User: My target is H/ACA ribonucleoprotein complex subunit 2-like protein isoform X1, from Copidosoma floridanum.

Target sequence: MVEETKVKMELDHDTQDNLDRSIVKETSHEEKLLIANAIAQPMAPKKLAKKIYKCVKRASKNKGCLRNGLKDVQKHIRKGETGIVVFAGDVNPIEIMCHLPVVCENKNIPYCYTPSRQDIGAALGVKRGSLMVLIKKHSDYKDLYEEIKSAMEVLSSPL

Starting minibinder: QPPYSPENQRRVEEAFREFYRRMRALGISERAIKRAIAVHRLQVRLMGLNADELRAIQQRIIDGVANQ

Predicted starting complex, target first:
């Protein structure tokens, strides 16, 4: 009786915890996606977004490996810098940046969107959001970088 | 114009042809233009854009890449 009650309580407890955590996570994640612009495509799935934020953090610690913001990224792409690009998907009006995916395509720079400018900003260690970043390859995070780059290329494939 | 009328559909296709021509004149690669058009077709379908709304978006892109 005690073991049956304990096992039953444990299953009920675990189920309730998972439901509570799932409901909170899905609501917060779903709200970010609802705010994101419908043309913010290709959008990174949650697992890829987490890897992207980790890579942003690592790149930000290496001088000259990360460019942040519309002006700075455009300037350095014009100068011939390459890498991978991440756009925030919750920019309004998105028209201020909608030419930039075309620039990336034209220069063969892999890119995708993530849902929230605040999450990109948090990965940089700043309180304000970030509209876009360019991440340059570096030995400190090369494996993570190559994984993200490959995933971005699959997201852009018409297959 | 209603977004799904035959007249609007013809105007939408005319907008895409003009966008392609203008982007090629700016030196944008055919691949980049085709991918941009694919995104615009998705946007037209999901948001129900009419031809005038599509042209406005396309003009902003043309202006943006011209300044790059």
């Amino acid at each position: 009786m005690v073991e049956e009650t304990k096992v039953k309580m444990e299953l009920d407890h675990d189920t309730q915890d998972n439901l509570d955590r799932s409901i909170v996570k899905e609501t917060s994640h779903e709200e970010k996606l609802l705010i994101a612009n419908a043309i913010a495509q290709p959008m990174a799935p949650k697992k890829l977004a987490k890897k992207i934020y980790k890579c942003v953090k690592r790149a930000s610690k290496n001088k000259g490996c990360l460019r942040n913001g519309l002006k700075d990224v455009q300037k350095h792409i014009r100068k011939g810098e390459t890498g991978i690009v991440v756009f925030a998907g919750d920019v309004n009006p998105i028209e201020i940046m909608c030419h930039l995916p075309v620039v990336c395509e034209n220069k063969n720079i892999p890119y995708c969107y993530t849902p929230s400018r605040q999450d990109i900003g948090a990965a940089l260690g700043v309180k304000r959001g970030s509209l876009m970043v360019l991440i340059k390859k570096h030995s400190d995070y090369k494996d993570l970088y190559e994984e993200i780059k490959s995933a971005m290329e699959v997201l852009s494939s018409p297959l | 114009q209603p977004p799904y009328s035959p007249e609007n559909q013809r105007r939408v296709e005319e907008a895409f042809r003009e966008f392609y021509r203008r982007m090629r004149a700016l030196g944008i690669s055919e691949r980049a233009i085709k991918r941009a058009i694919a995104v615009h077709r998705l946007q037209v379908r999901l948001m129900g854009l009419n031809a005038d709304e599509l042209r406005a978006i396309q003009q902003r892109i043309i202006d943006g890449v011209a300044n790059q």

How does it sit?

Expert: Every structure and outcome here is computed, with no assay behind it. The binder's Ile28 and Ser29 loop meets target Asn106. On binder helix 2, Arg31 and Arg35 form salt bridges with target Glu105, Ala32 rests against Glu105 and Asn106, and Gln43 touches Ile39. On helix 3, Arg60, Ile61 and Val65 cover target Glu95, Cys98, His99 and Val102. The binder's terminal Gln68 reaches target Gln74, Arg78 and Val103. This design is the first baseline.

User: Should I expect Ile28Asn + Val65Ser to leave binding intact, or change it?

Expert: Change it, much for the worse, by prediction. Asn28 trades packing on target Asn106 for a hydrogen bond, while Ser65 only grazes Val102. Losing nonpolar contact may outweigh the new bond.

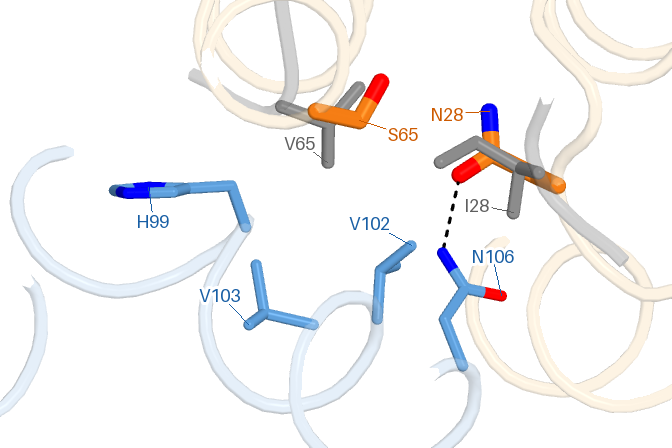
Ile28Asn + Val65Ser near target Val102 and Asn106, with old side chains gray, new ones orange and target residues blue. The close-ups each come from a single predicted structure, whose polar contacts are dashed; the discussion ignores those that don't recur across predictions.

User: True or false: with Ala32Leu, the binder no longer binds as well as the baseline.

Expert: True, predicted binding is far weaker, and no reliable pose emerges. Alanine's methyl sits against target Glu105 and Asn106, probably leaving no room for leucine.

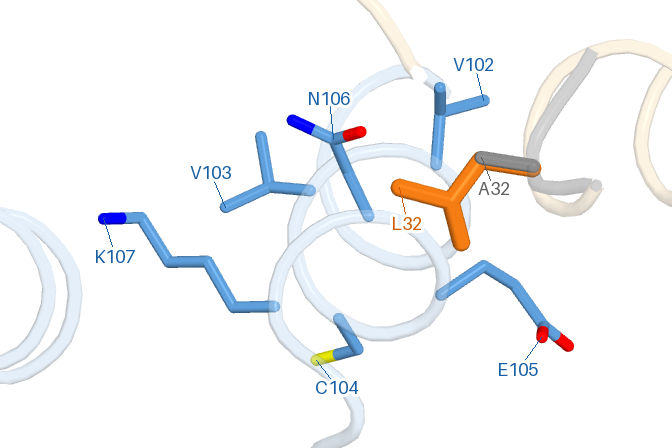
Ala32Leu overlaid on the baseline pose, near target Glu105 and Asn106.

User: After Arg60Glu + Gly64Asp, does binding go down?

Expert: Yes, predicted binding drops sharply, and the binder's placement becomes uncertain. In the baseline, Arg60 lies against target Glu95 and Gly64 skims His99. Two new acids near Glu95 could be repelled.

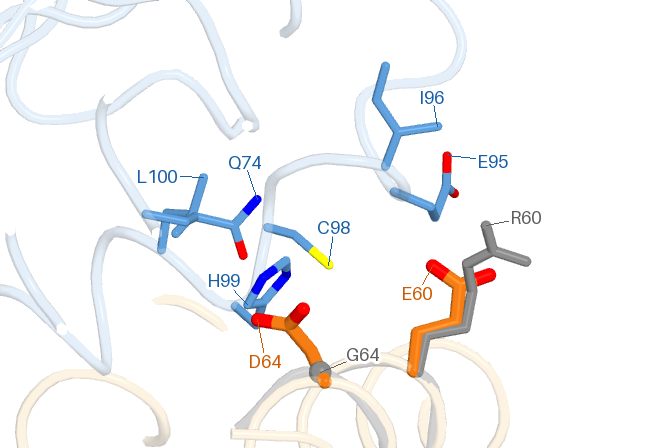
Arg60Glu + Gly64Asp overlaid on the baseline pose, near target Glu95 and His99.

User: Should I expect Arg60Lys + Gly64Gln to change binding?

Expert: Yes, for the worse, as modelled. Gln64 rests on target His99, but Lys60 keeps no lasting contact, and binder Ser29 and Gln68 each lose a hydrogen bond. Positive charge alone may not replace arginine.

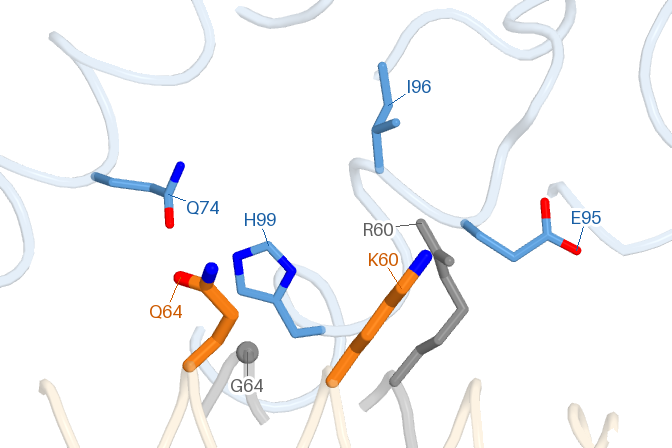
Arg60Lys + Gly64Gln near target Glu95 and His99.

User: True or false: Leu42Phe + Gly64Tyr weakens binding.

Expert: True, greatly, in the prediction. Both formerly marginal positions gain contacts: Phe42 with target Ala38, and Tyr64 with Gln74, His99 and Val103. But the binder shifts, and its Val65 leaves target Val102. The rings may displace an existing fit.

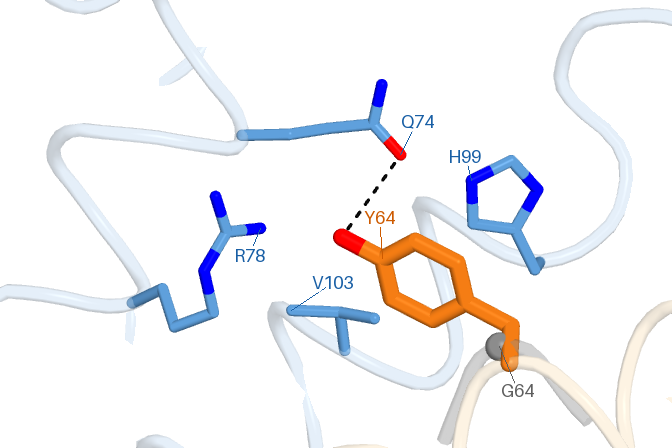
Gly64Tyr near target Gln74, His99 and Val103, with the old binder overlaid on the new pose.

User: Does binding fall after Arg35Thr + Gly64Leu?

Expert: Yes, computed binding falls steeply. Thr35 replaces the salt bridge to target Glu105 with a hydrogen bond. Leu64 meets His99, but binder Arg60 loses target Glu95. Either edit could be responsible.

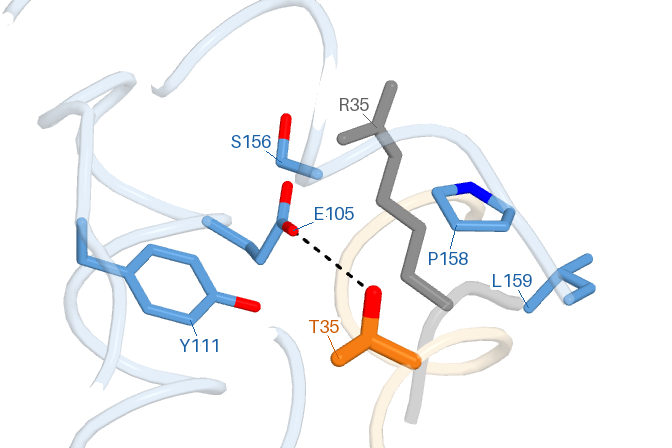
Arg35Thr near target Glu105 and Leu159.

User: Should I expect Ala32Asp to leave binding intact?

Expert: No, expect much weaker binding, with no dependable pose. Aspartate probably crowds alanine's spot while bringing negative charge beside target Glu105.

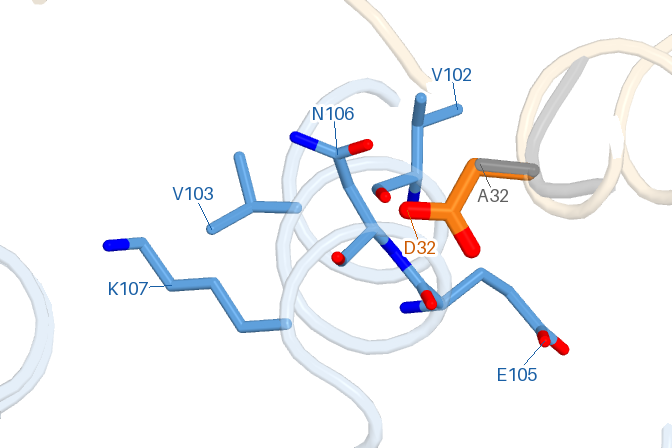
Ala32Asp overlaid on the baseline pose, near target Glu105 and Asn106.

User: True or false: Arg60Glu + Val65Lys binds less well than the baseline.

Expert: True, far less well by prediction, and the pose is unresolved. Glu60 would face acidic target Glu95, and Lys65 would put a charge against nonpolar Val102. Both are plausible liabilities.

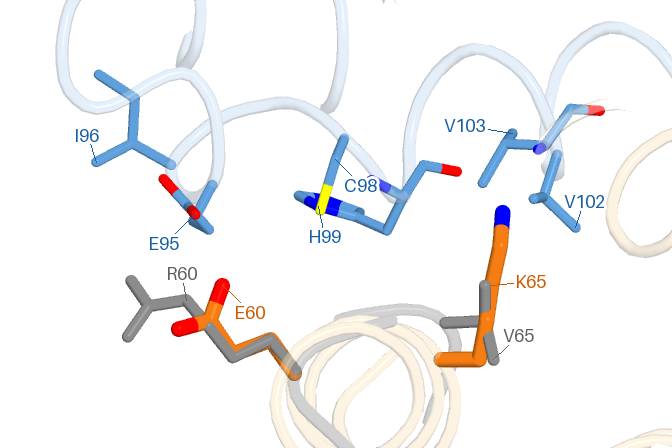
Arg60Glu + Val65Lys overlaid on the baseline pose, near target Glu95 and Val102.

User: After Val65Phe, is binding lower?

Expert: Yes, much lower in the model. Phe65 keeps target Val102 and adds Val103, but binder Gln68 loses Val103 and its hydrogen bond to Gln74. Size seems to matter here as well as hydrophobicity.

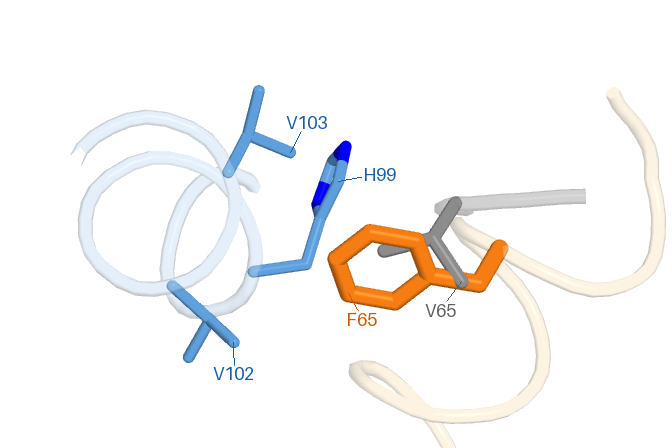
Val65Phe near target Val102 and Val103.

User: Should I expect Ile28Glu + Gln68Trp to change binding?

Expert: Yes, the prediction worsens. Trp68 spreads across target Gln74, Ile77, Arg78, Leu100, Val103 and Lys107, but lacks glutamine's hydrogen bond. Glu28 moves from target Asn106 to Val102, and binder Ala32 also loses Asn106. Those losses may outweigh the broader packing.

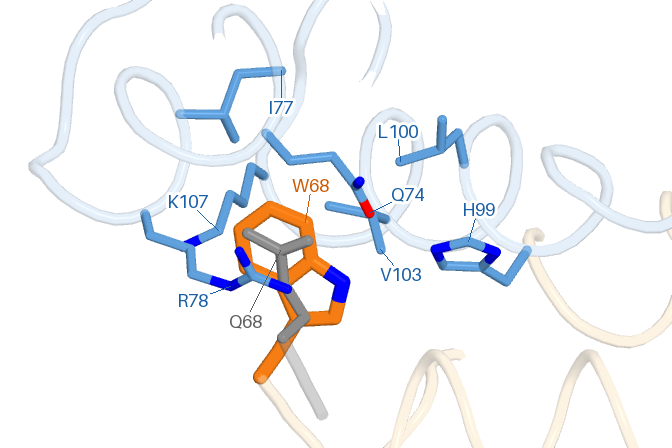
Gln68Trp near target Gln74, Arg78, Val103 and Lys107.

User: True or false: Gln43Met weakens binding.

Expert: False; predicted binding improves. Met43 keeps target Ile39 and adds Met97, while binder Arg35 gains target Leu159, though Ser29 loses a hydrogen bond. A flexible nonpolar chain probably suits this greasy patch better than an amide. This candidate becomes the baseline.

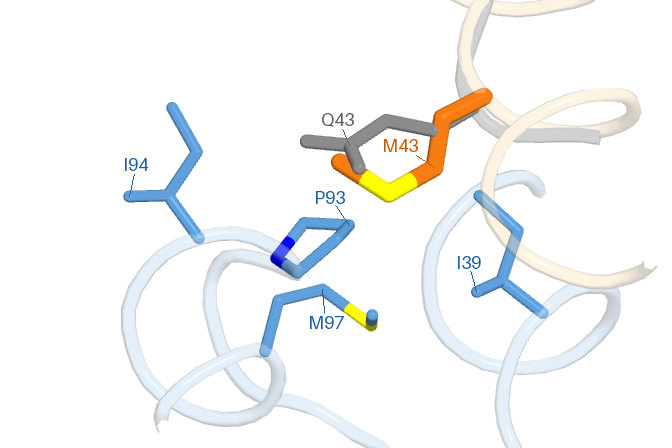
Gln43Met near target Ile39 and Met97, with the old binder overlaid on the new pose.

User: Does binding go down after Arg35Lys + His40Gln?

Expert: No, modelled binding goes up. Lys35 preserves the salt bridge to target Glu105 and the Leu159 contact, and adds a hydrogen bond to Ser156's backbone. His40 only brushed target Met97, and Gln40 has no stable partner. The new bond may help, but the edits' shares are unknown. Both carry forward.

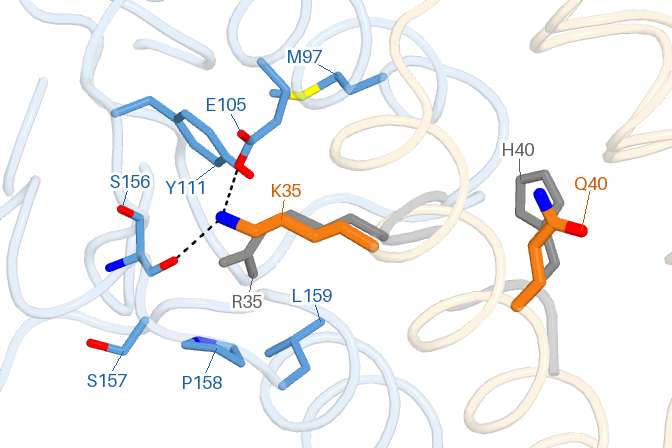
Arg35Lys + His40Gln near target Met97, Glu105 and Ser156.

User: Should I expect Arg60His + Ile61Trp to leave binding intact?

Expert: No, expect a large loss. Baseline Arg60 now hydrogen-bonds to target Glu95's backbone, whereas the shorter His60 scarcely reaches it. Trp61 adds target Val102 to Cys98 and His99, but binder Met47 loses target Ile39 and Ile94, perhaps pushed away by the bulk.

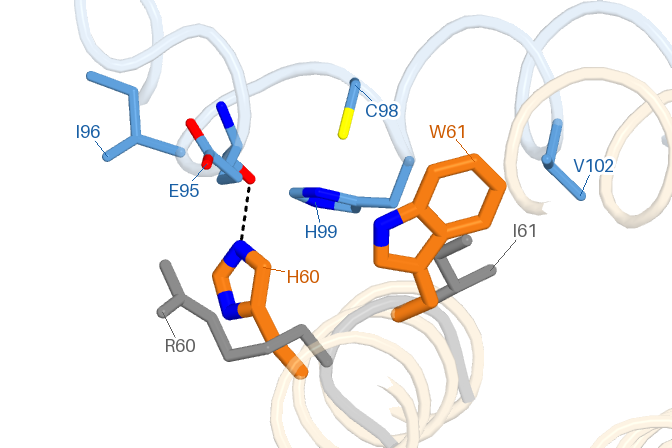
Arg60His + Ile61Trp near target Glu95, Cys98, His99 and Val102.

User: True or false: Ala36Val + Met43Arg binds less well than the baseline.

Expert: True, as computed. Val36 contacts target Val102 more fully, and Arg43 forms a salt bridge with Glu95. However, Arg43 gives up target Ile94, which Met43 touches in this baseline, and binder Met47 loses Ile39 and Ile94. The bridge may not repay that nonpolar packing.

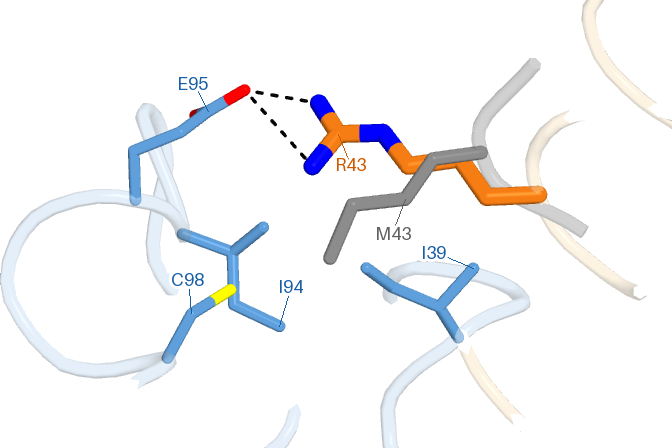
Met43Arg near target Ile39, Ile94 and Glu95.

User: After Lys35Tyr + Gln68Leu, does binding go down?

Expert: No, predicted binding rises. Tyr35 gives up the salt bridge but lies against target Pro101, Val102, Glu105 and Pro158, and hydrogen-bonds to Gln41's backbone. Where Gln68 touched only target Val103, Leu68 adds Gln74, Arg78 and a backbone hydrogen bond to Lys107. Broader packing at either site could explain the gain. Both edits join the baseline.

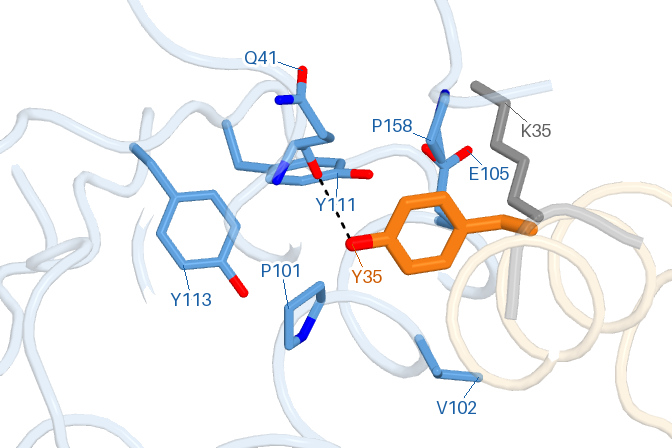
Lys35Tyr near target Gln41, Pro101, Val102, Glu105 and Pro158.

User: Should I expect Ile28Gln + Ala32Thr to change binding?

Expert: Yes, much for the worse, by prediction. Gln28 hydrogen-bonds to target Asn106 instead of packing, and Thr32 makes only glancing contact. Binder Ser29 and Arg31 lose hydrogen bonds to target Asn106, Glu105 and Asn108. Even threonine may be too big here.

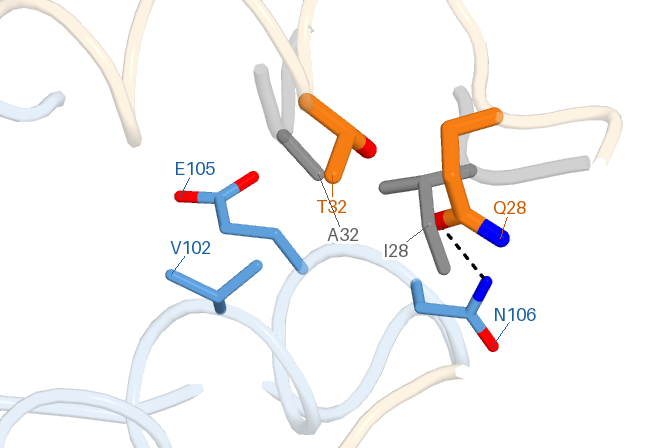
Ile28Gln + Ala32Thr near target Val102, Glu105 and Asn106.

User: Which design is best overall?

Expert: The one carrying Arg35Tyr + His40Gln + Gln43Met + Gln68Leu. It is predicted to bind far better than the start, with a confidently modelled interface.

Final sequence: QPPYSPENQRRVEEAFREFYRRMRALGISERAIKYAIAVQRLMVRLMGLNADELRAIQQRIIDGVANL

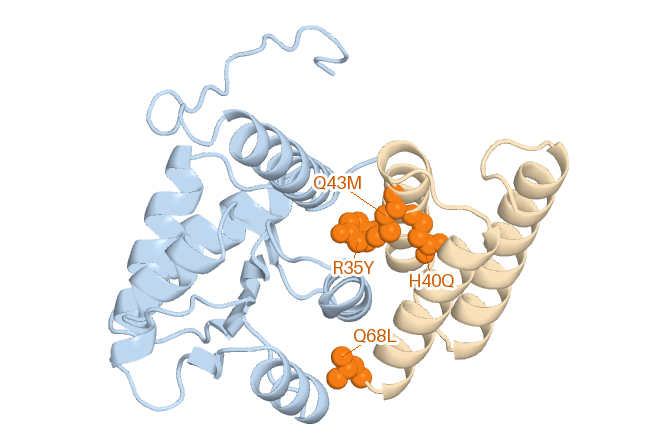
The final complex, with the target pale blue, the binder pale orange and changed side chains as orange spheres.

User: What does this target want from a binder?

Expert: The predictions favor close, largely nonpolar packing along the target helix from Ile94 to Lys107, framed by hydrogen bonds. Near target Glu105 and Asn106, they favor the binder's nonpolar Ile28, tiny Ala32, and the polar contacts of Ser29 and Arg31. Binder Met43 and Met47 suit target Ile39 and Ile94. Along binder helix 3, they favor the long Arg60 at target Glu95 and the modest aliphatic Ile61 and Val65 over Cys98, His99, Val102 and Val103. Binder Tyr35 and Leu68 extend the packing, although their benefit appears only as a pair.

The predictions disfavor enlarging binder Ala32 or Val65, and placing acids near target Glu95 or Glu105. Candidates replacing binder Ile28, Arg60 or Gly64 all fare worse too, though always alongside another edit. A new contact seems worthwhile only when the surrounding fit survives.